# Antibody Fv substitutions against a Halomarina HTH domain-containing protein

Target, an HTH domain-containing protein from unclassified Halomarina (residues unprefixed): MTDSAHSETVELYVRSLTASERQVRLDETLDRLARLEAAGELDDVTVHVWGEGVCLSGPAAETPVGRDIRGTVDEFREWAASSDVDLVGFERREARSMLTDECHENLRLPALALAHRTDGDLAFVAPCADGDGCRSVGDHLDSLEGAGEDPEHSSTTAKVSIRAD

Starting Fv (heavy chain H: and light chain L:, each numbered sequentially): VH: QVQLKESGPGLVAPSQSLSITCTVSGFSLTNYSVNWVRQPPGKGLEWLGMIRKRGTTNYNSALKSRLSISKDNSKSQVFLKMNSLHTDDTARYYCARRLLQRMDYWGQGTTLTVSS VL: DIQMTQSPASLSASVGETVTITCRASGNVQELVAWYQQKQGKSPQLLVYYASNLADGVPSRFSGSGSGTQYSLKINSLQPEDFGSYYCQHSGNDPATFGGGTKLEIK

Predicted complex (target, then binder):
């Protein structure tokens, strides 16, 4: 009875928590997520640092953190494929951009990404794009907050994902 | 304002069970998770477990078989239970509120002594 | 099973000095590190979260830094009220793992 079957959780992915030039935007995003969690709209919010990129091949690809990031990206790609959207900000770089021989292929990661889960399953990933445009982390948070001035307030996919019902 | 206050039996015999209550005010247990942390005399902090806003729990794996955390949202109370007490369980026990992967408010703690 | 190793275990310093406490993780903790202050006889209080963010009300003489496996807490211009114990914490996942603590004594 007190064990509701439905849960809404968010994972926020960032390049760094300590880089000063991006602190204002990150602080605003964290404040919004804290308010959503405190209001009971989200059951849990976690922050994950993934850096500027992840190594796909070479000696540097064999770290536990690297494997976790690649597994997360693979999950996001599967969600994007099934949802007919493209992930934004994930860019493969080949060996030509090498600074060392430790990493032969690198995947650049977005500065800010968000995964929203309903009952443990990926319901939405930002940033992503379809034929109509890009959906940012901020856009998803607007939907969770129910901003009344948004002319796109009829976006049922994001709103449905937020309510999970 | 946000407050957490622990209360417990103070003195318990070995092999008995412990029950400590954390009473919170200034926030709702339906909106925040709560951690339990202990500190043996003269030693550091040891995390015991957490209860989430929806009632699911996580425990320190070394103590998991002896721990149970529960709550009553309507009374604003979180409960820590520990079975099969040893003298090594003598410590100050704290509850603390979780905010985005940190413990932002702590209770003042309550001391448990496990002694014959 | 990340272990957090703090150094030094104890430290004496004079008012006005700058001190640094370090915390080494057994694996990459990705800047998910919090620091707590515990004054003698009191409960812990949050000082720093996400490696470098000061909690509300914490004086600016405190600062945190680090990445990967190495983190530090710096206290500039040490004040008498700063004595006590300091704990780092890997705050990213359950279980939350604390360092062994650093006892700071004012000369």
């Amino acid at each position: 009875m007190t064990d509701s079957a439905h849960s809404e959780t968010v994972e926020l992915y960032v390049r760094s928590l300590t880089a000063s030039e991006r602190q204002v935007r990150l602080d605003e995003t964290l404040d919004r997520l804290a308010r959503l969690e405190a209001a009971g709209e989200l059951d849990d919010v976690t922050v994950h640092v993934w850096g500027e990129g992840v190594c796909l091949s070479g000696p540097a690809a064999e770290t536990p953190v690297g494997r976790d990031i690649r597994g997360t990206v693979d999950e996001f790609r599967e969600w994007a494929a099934s949802s007919d959207v493209d992930l934004v900000g994930f860019e493969r770089r080949e060996a030509r951009s090498m600074l060392t021989d430790e990493c032969h292929e690198n995947l650049r990661l977005p500065a800010l990404a968000l995964a929203h889960r309903t009952d443990g399953d990926l319901a939405f990933v930002a940033p992503c794009a379809d034929g109509d445009g890009c959906r940012s982390v901020g856009d998803h948070l607007d939907s969770l907050e129910g901003a009344g001035e948004d002319p796109e307030h009829s976006s049922t996919t994001a709103k449905v994902s937020i309510r999970a019902d | 304002q946000v407050q957490l206050k622990e209360s417990g039996p103070g003195l318990v015999a070995p092999s008995q069970s412990l029950s400590i209550t954390c009473t919170v005010s200034g926030f709702s247990l339906t909106n925040y998770s709560v951690n339990w942390v202990r500190q043996p005399p003269g030693k550091g902090l040891e995390w015991l477990g957490m209860i989430r806003k929806r009632g699911t729990t996580n425990y320190n794996s070394a103590l998991k078989s002896r721990l149970s955390i529960s709550k009553d949202n309507s009374k604003s109370q979180v409960f820590l239970k520990m079975n099969s007490l040893h003298t090594d369980d003598t410590a100050r026990y704290y509850c603390a509120r979780r905010l985005l992967q940190r413990m932002d408010y702590w209770g003042q703690g309550t001391t448990l002594t496990v002694s014959s | 099973d990340i272990q957090m190793t703090q150094s030094p275990a104890s430290l004496s310093a004079s008012v006005g000095e700058t001190v640094t406490i370090t915390c080494r993780a057994s694996g990459n903790v990705q800047e998910l590190v919090a620091w707590y202050q515990q004054k003698q006889g009191k409960s812990p209080q949050l000082l720093v979260y996400y490696a470098s963010n000061l909690a509300d009300g914490v004086p600016s003489r405190f600062s945190g830094s680090g990445s990967g496996t190495q983190y530090s807490l710096k206290i500039n211009s040490l004040q008498p009220e700063d004595f006590g114990s300091y704990y780092c914490q890997h705050s990213g996942n359950d279980p939350a793992t604390f360092g062994g603590g650093t006892k700071l004594e004012i000369k």

All structures and binding effects here are computed, and only experiments could confirm them.

## H:Arg102Ile

H:Arg102, in CDR-H3, had no stable contact with the target. Replacing it with isoleucine was predicted to improve binding, and this mutant became the reference.

The isoleucine lay against Ile162, suggesting that a nonpolar side chain suited this part of the target's tail. H:Leu99 also reached Glu37, H:Leu100 reached Leu33, and H:Tyr105 hydrogen-bonded to Arg163, although H:Gln101 lost its packing with Val47.

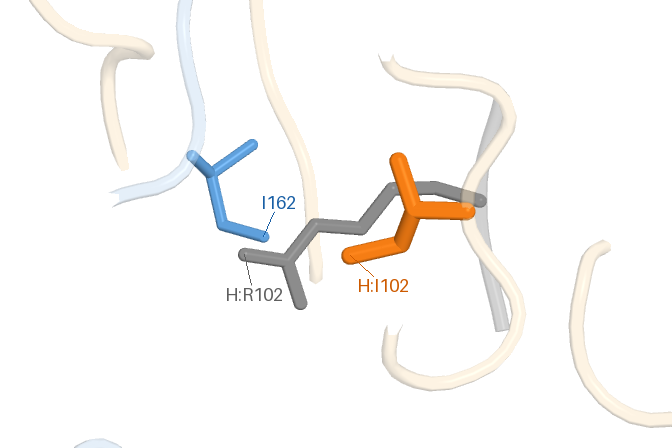
H:Arg102Ile beside Ile162, with the old side chain gray, the new one orange and the target's residues blue. In every panel, a dashed line is a polar contact in that particular model; the text counts only contacts that most of the models share.

## H:Arg98Trp

H:Arg98, in CDR-H3, formed a salt bridge with Asp44. With tryptophan there, predicted affinity was lower than for the reference.

The indole found no lasting partner, and the neighboring H:Leu99 and H:Leu100 lost contacts with Glu37 and Leu33. The salt bridge had probably helped seat the loop, a role an uncharged ring could not fill.

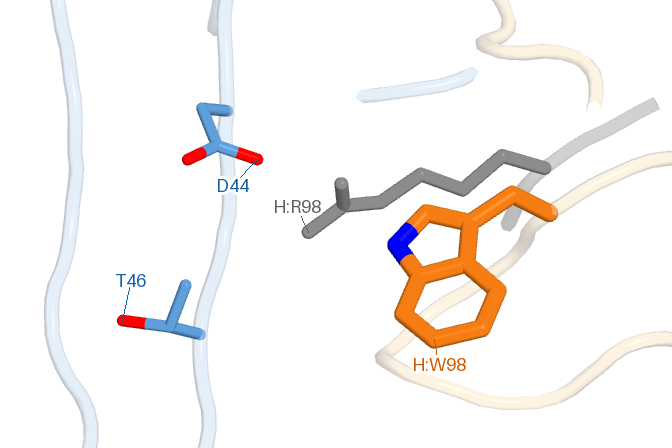
H:Arg98Trp with Asp44 and Thr46.

## L:Gln30Tyr

In CDR-L1, L:Gln30 hydrogen-bonded to the backbone of Val49, in a target strand. The tyrosine mutant ranked lower.

Tyrosine touched Val49 without making that bond. L:Leu32 gained contact with Leu17, but L:Glu31 lost its bonds to the Leu17 and Thr18 backbone, and L:Asn28 left Val65. The bulky ring seems to have disturbed the loop's polar network.

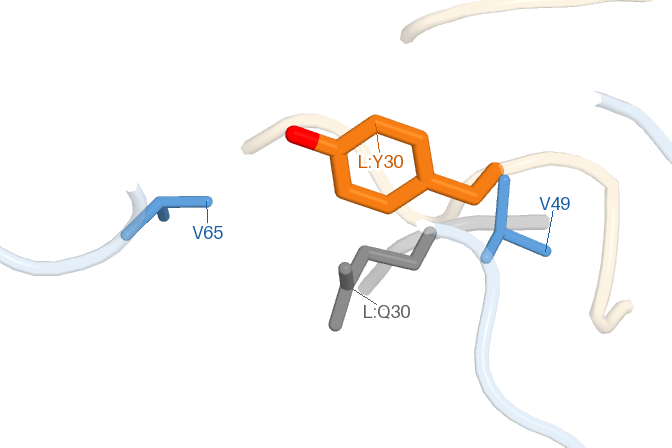
L:Gln30Tyr with Val49 and Val65.

## H:Arg54Lys

H:Arg54, in CDR-H2, rested against Asp43, formed a salt bridge with it and hydrogen-bonded to the His6 backbone. Lysine left predicted affinity about the same and was not adopted.

It reproduced all these interactions, so a long, positive side chain appeared sufficient.

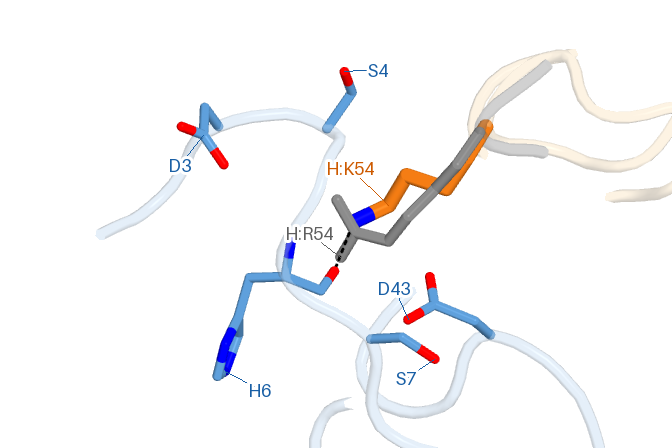
H:Arg54Lys with Asp3, Ser4, His6, Ser7 and Asp43.

## L:Asn53Arg

L:Asn53, in CDR-L2, only grazed Leu17. Substitution with arginine was computed to be favorable and was carried forward.

Arginine formed a salt bridge with Asp27, on a target helix, and a hydrogen bond to the Leu17 backbone. Its reach and charge probably let it engage partners that asparagine had left unused. At the tail, L:Asp56 gained Ser161, while contacts with Arg163, Ala164 and Asp165 were lost.

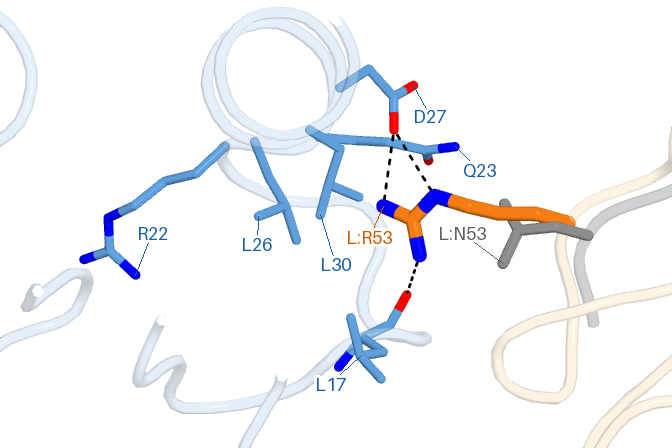
L:Asn53Arg with Leu17, Arg22, Gln23, Leu26, Asp27 and Leu30.

## H:Gln101Tyr

H:Gln101, in CDR-H3, lay against Thr46 and hydrogen-bonded to the Val47 backbone. Predicted affinity was far lower with tyrosine.

The ring retained Thr46 and both touched and hydrogen-bonded to Asp44, but the Val47 bond disappeared. As at L:Gln30, an amide that could pair with a strand's backbone seemed more valuable than aromatic surface.

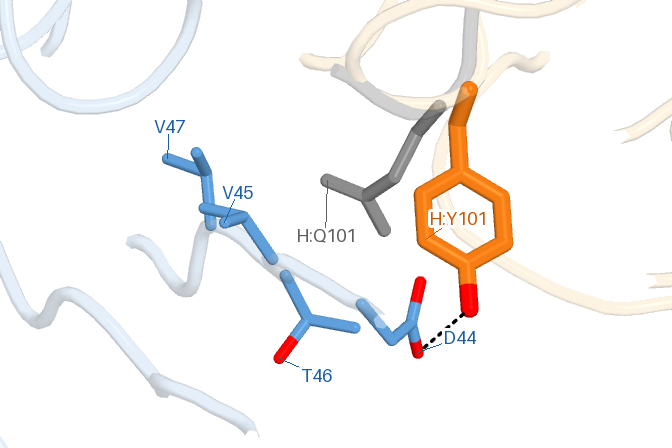
H:Gln101Tyr with Asp44, Val45, Thr46 and Val47.

## L:Ser52Leu + L:Ala96Trp

L:Ser52, in CDR-L2, touched Thr18, while L:Ala96, in CDR-L3, had no consistent target contact. The double mutant was superior by the score and became the reference.

Leucine kept the Thr18 contact, and tryptophan made no steady contact. L:Leu32 gained Leu17 and L:Arg53 bonded to Gln23, while L:Glu31 lost Val49. A closer fit around Leu17 and Thr18 is plausible, but neither substitution was tested alone, so the credit cannot be divided.

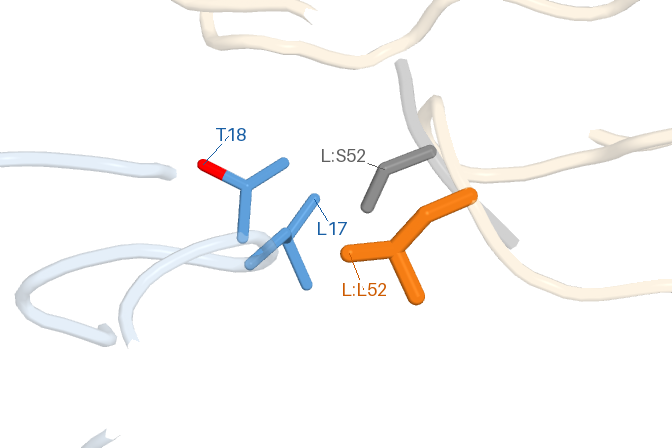
L:Ser52Leu with Leu17 and Thr18.

## H:Leu99Phe + L:Ala51Gly

H:Leu99, in CDR-H3, lay along the helix at Ala34, Glu37 and Ala38, and L:Ala51, in CDR-L2, brushed Thr18. Together the substitutions were predicted to impair binding.

Both new residues kept the same partners. However, H:Leu100 lost its backbone hydrogen bond to Glu37, H:Lys53 traded a bond to that residue's backbone for a salt bridge, and L:Tyr49 lost Ile162. The ring may have shifted CDR-H3, or glycine may have loosened CDR-L2.

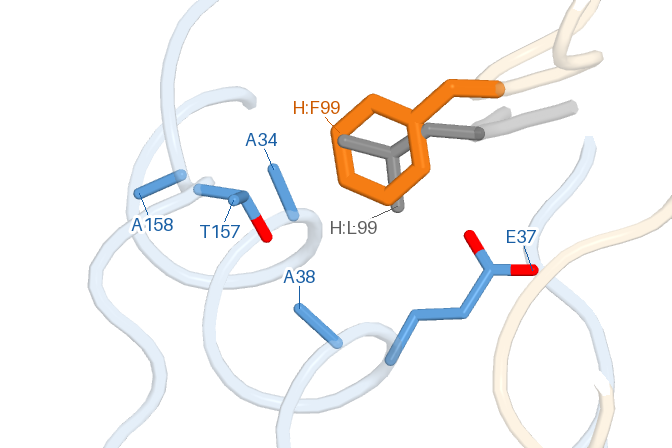
H:Leu99Phe with Ala34, Glu37, Ala38, Thr157 and Ala158.

## L:Tyr49Asp

The framework residue L:Tyr49 packed against Val160 and Ile162 and hydrogen-bonded to the Ser161 backbone. Aspartate proved inferior by the score.

It held none of these contacts, and L:Arg53 lost its bonds to Leu17 and Gln23. New salt bridges from H:Arg52 to Asp44 and L:Arg53 to Asp31 did not compensate. A short, charged side chain was probably a poor support for the tail's nonpolar residues.

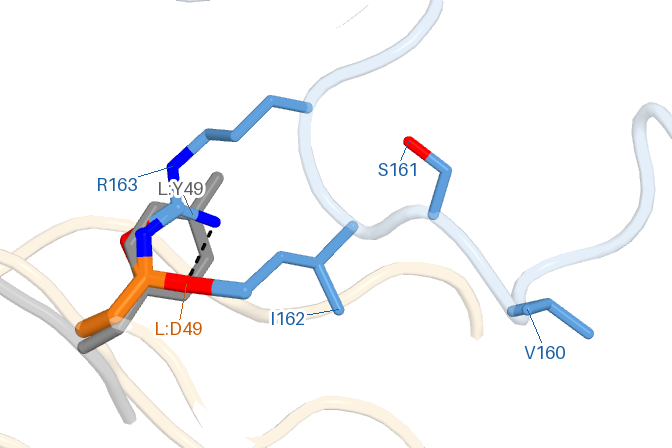
L:Tyr49Asp with Val160, Ser161, Ile162 and Arg163.

## L:Ala55Glu

L:Ala55, in CDR-L2, made marginal contact with Lys159. The glutamate mutant ranked level with the reference, which was retained.

Glutamate only skimmed Ser161 and Arg163. It formed no salt bridge despite the nearby positive residues, which may explain the lack of effect.

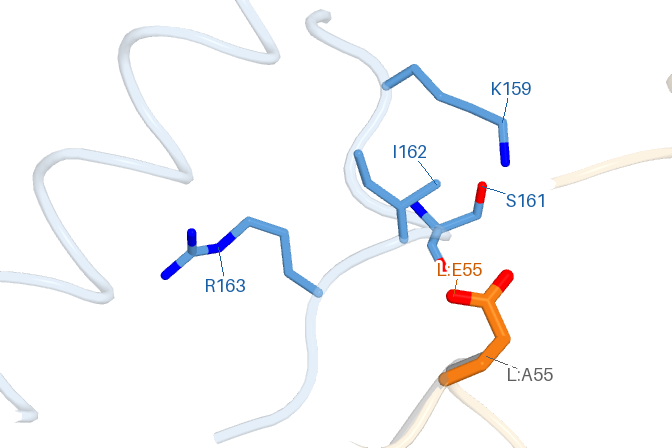
L:Ala55Glu with Lys159, Ser161, Ile162 and Arg163.

## H:Ser28Arg + H:Tyr32Asn

In CDR-H1, H:Ser28 had no regular target partner and H:Tyr32 rested on Ala38. The pair was computed to be roughly neutral and was not kept.

Arginine remained unengaged, while asparagine touched Ala38 and bonded to the backbone of Glu37 and Ala38. H:Asn31 moved from Ala38 to Ala39 and Gly40, and H:Lys53 lost its Glu37 bond. Gains and losses apparently canceled.

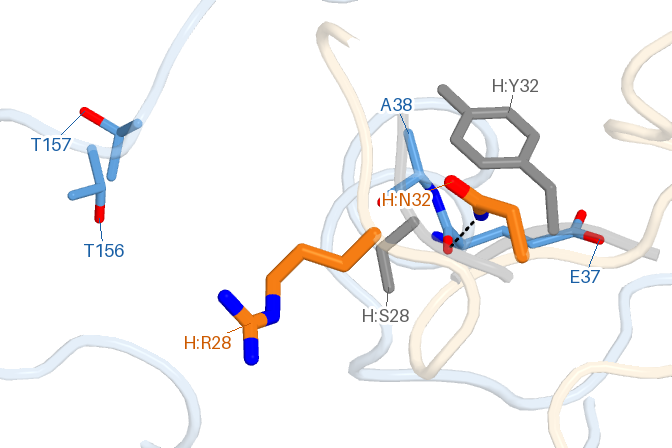
H:Ser28Arg + H:Tyr32Asn with Glu37, Ala38, Thr156 and Thr157.

## H:Gly26Tyr

H:Gly26, in CDR-H1, made no persistent target contact. Tyrosine changed predicted affinity little, and the reference stood.

The ring just brushed Thr156, and L:Asp56 lost Ser161. The position was probably too peripheral for extra bulk to help.

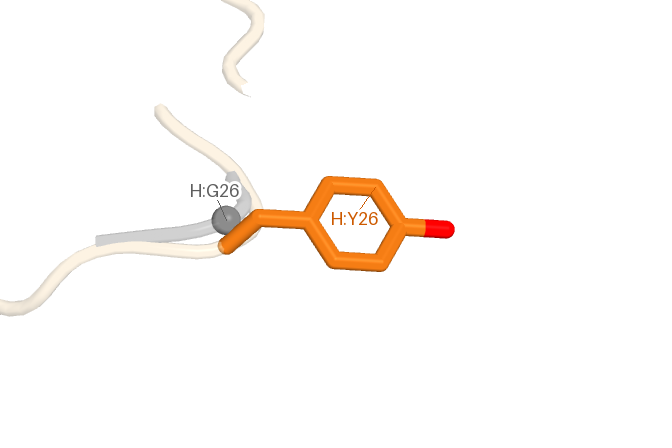
H:Gly26Tyr, with no target residue near enough to be drawn.

## H:Arg54Ser + H:Leu99Tyr

In the reference, H:Arg54 bonded to the Ala5 and His6 backbone, touched Ser7 and paired with Asp43, while H:Leu99 covered Ala34, Glu37 and Ala38. This mutant ranked far lower.

Serine kept no steady contact, tyrosine retained only Ala34, and H:Leu100 lost Ala34 and its Glu37 bond. Losing the charged anchor and disturbing the helix contacts could both have contributed, in unknown shares.

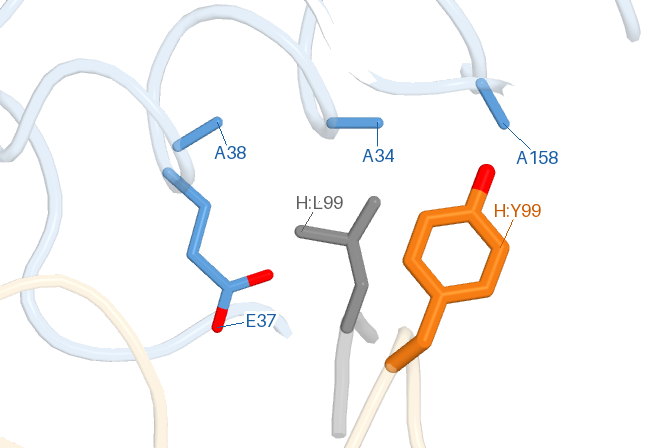
H:Leu99Tyr with Ala34, Glu37, Ala38 and Ala158.

## H:Tyr32Ser + H:Arg54Tyr

These substitutions replaced H:Tyr32, against Ala38, and H:Arg54, the partner of Asp43 and the target's N-terminal loop. The combination was computed to be unfavorable and was dropped.

Serine scarcely reached Ala38. Tyrosine lay against His6 and Asp43 without the salt bridge or backbone bonds, and H:Asn31 and H:Lys53 shifted toward Gly40. Given lysine's neutral result, the lost charge is a likely cause, though the H:Tyr32 substitution may also have mattered.

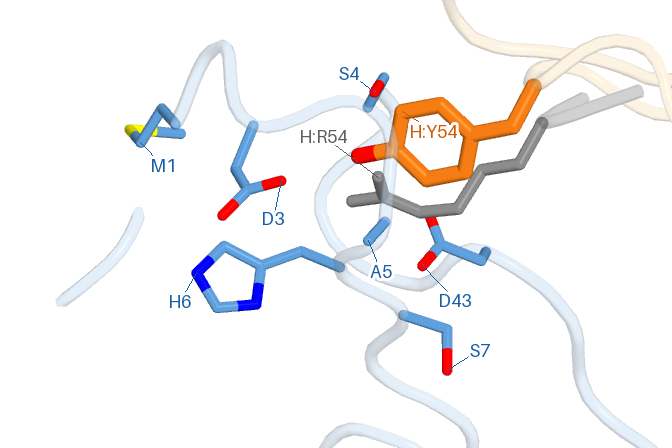
H:Arg54Tyr with Met1, Asp3, Ser4, Ala5, His6, Ser7 and Asp43.

## The resulting design and the target's preferences

The best design carried H:Arg102Ile + L:Ser52Leu + L:Asn53Arg + L:Ala96Trp. Its predicted affinity was far higher than that of the starting Fv, and its interface was modelled with confidence.

Final sequence: VH: QVQLKESGPGLVAPSQSLSITCTVSGFSLTNYSVNWVRQPPGKGLEWLGMIRKRGTTNYNSALKSRLSISKDNSKSQVFLKMNSLHTDDTARYYCARRLLQIMDYWGQGTTLTVSS VL: DIQMTQSPASLSASVGETVTITCRASGNVQELVAWYQQKQGKSPQLLVYYALRLADGVPSRFSGSGSGTQYSLKINSLQPEDFGSYYCQHSGNDPWTFGGGTKLEIK

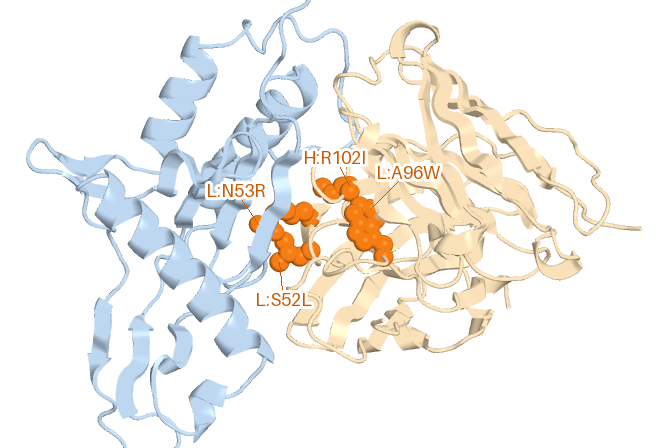
The whole final complex, with the target pale blue, the binder pale orange and side chains that differ from the start as orange spheres.

The predictions favored long, positive side chains opposite the target's aspartates: H:Arg98 for Asp44, L:Arg53 for Asp27, and arginine or lysine at H:54 for Asp43. They also favored backbone hydrogen bonding, with H:Gln101 at Val47 and L:Gln30 at Val49, accompanied by L:Glu31 at Leu17 and Thr18.

Nonpolar patches were best matched by nonpolar side chains. In the final model, H:Leu99 and H:Leu100 covered the helix around Ala34, and L:Tyr50 met Leu17, Leu30 and Val47. At the tail, L:Tyr49 supported Val160 and Ile162, and H:Ile102 had settled against Val160. L:Leu52 and L:Trp96 were supported only as a pair.

Added bulk or charge at the periphery brought no predicted gain. The predictions argued against aromatic rings in place of H:Arg98 or either backbone-binding glutamine, and against aspartate at L:49. Less firmly, since these were seen only in double mutants, they disfavored aromatics at H:99 and loss of the positive charge at H:54.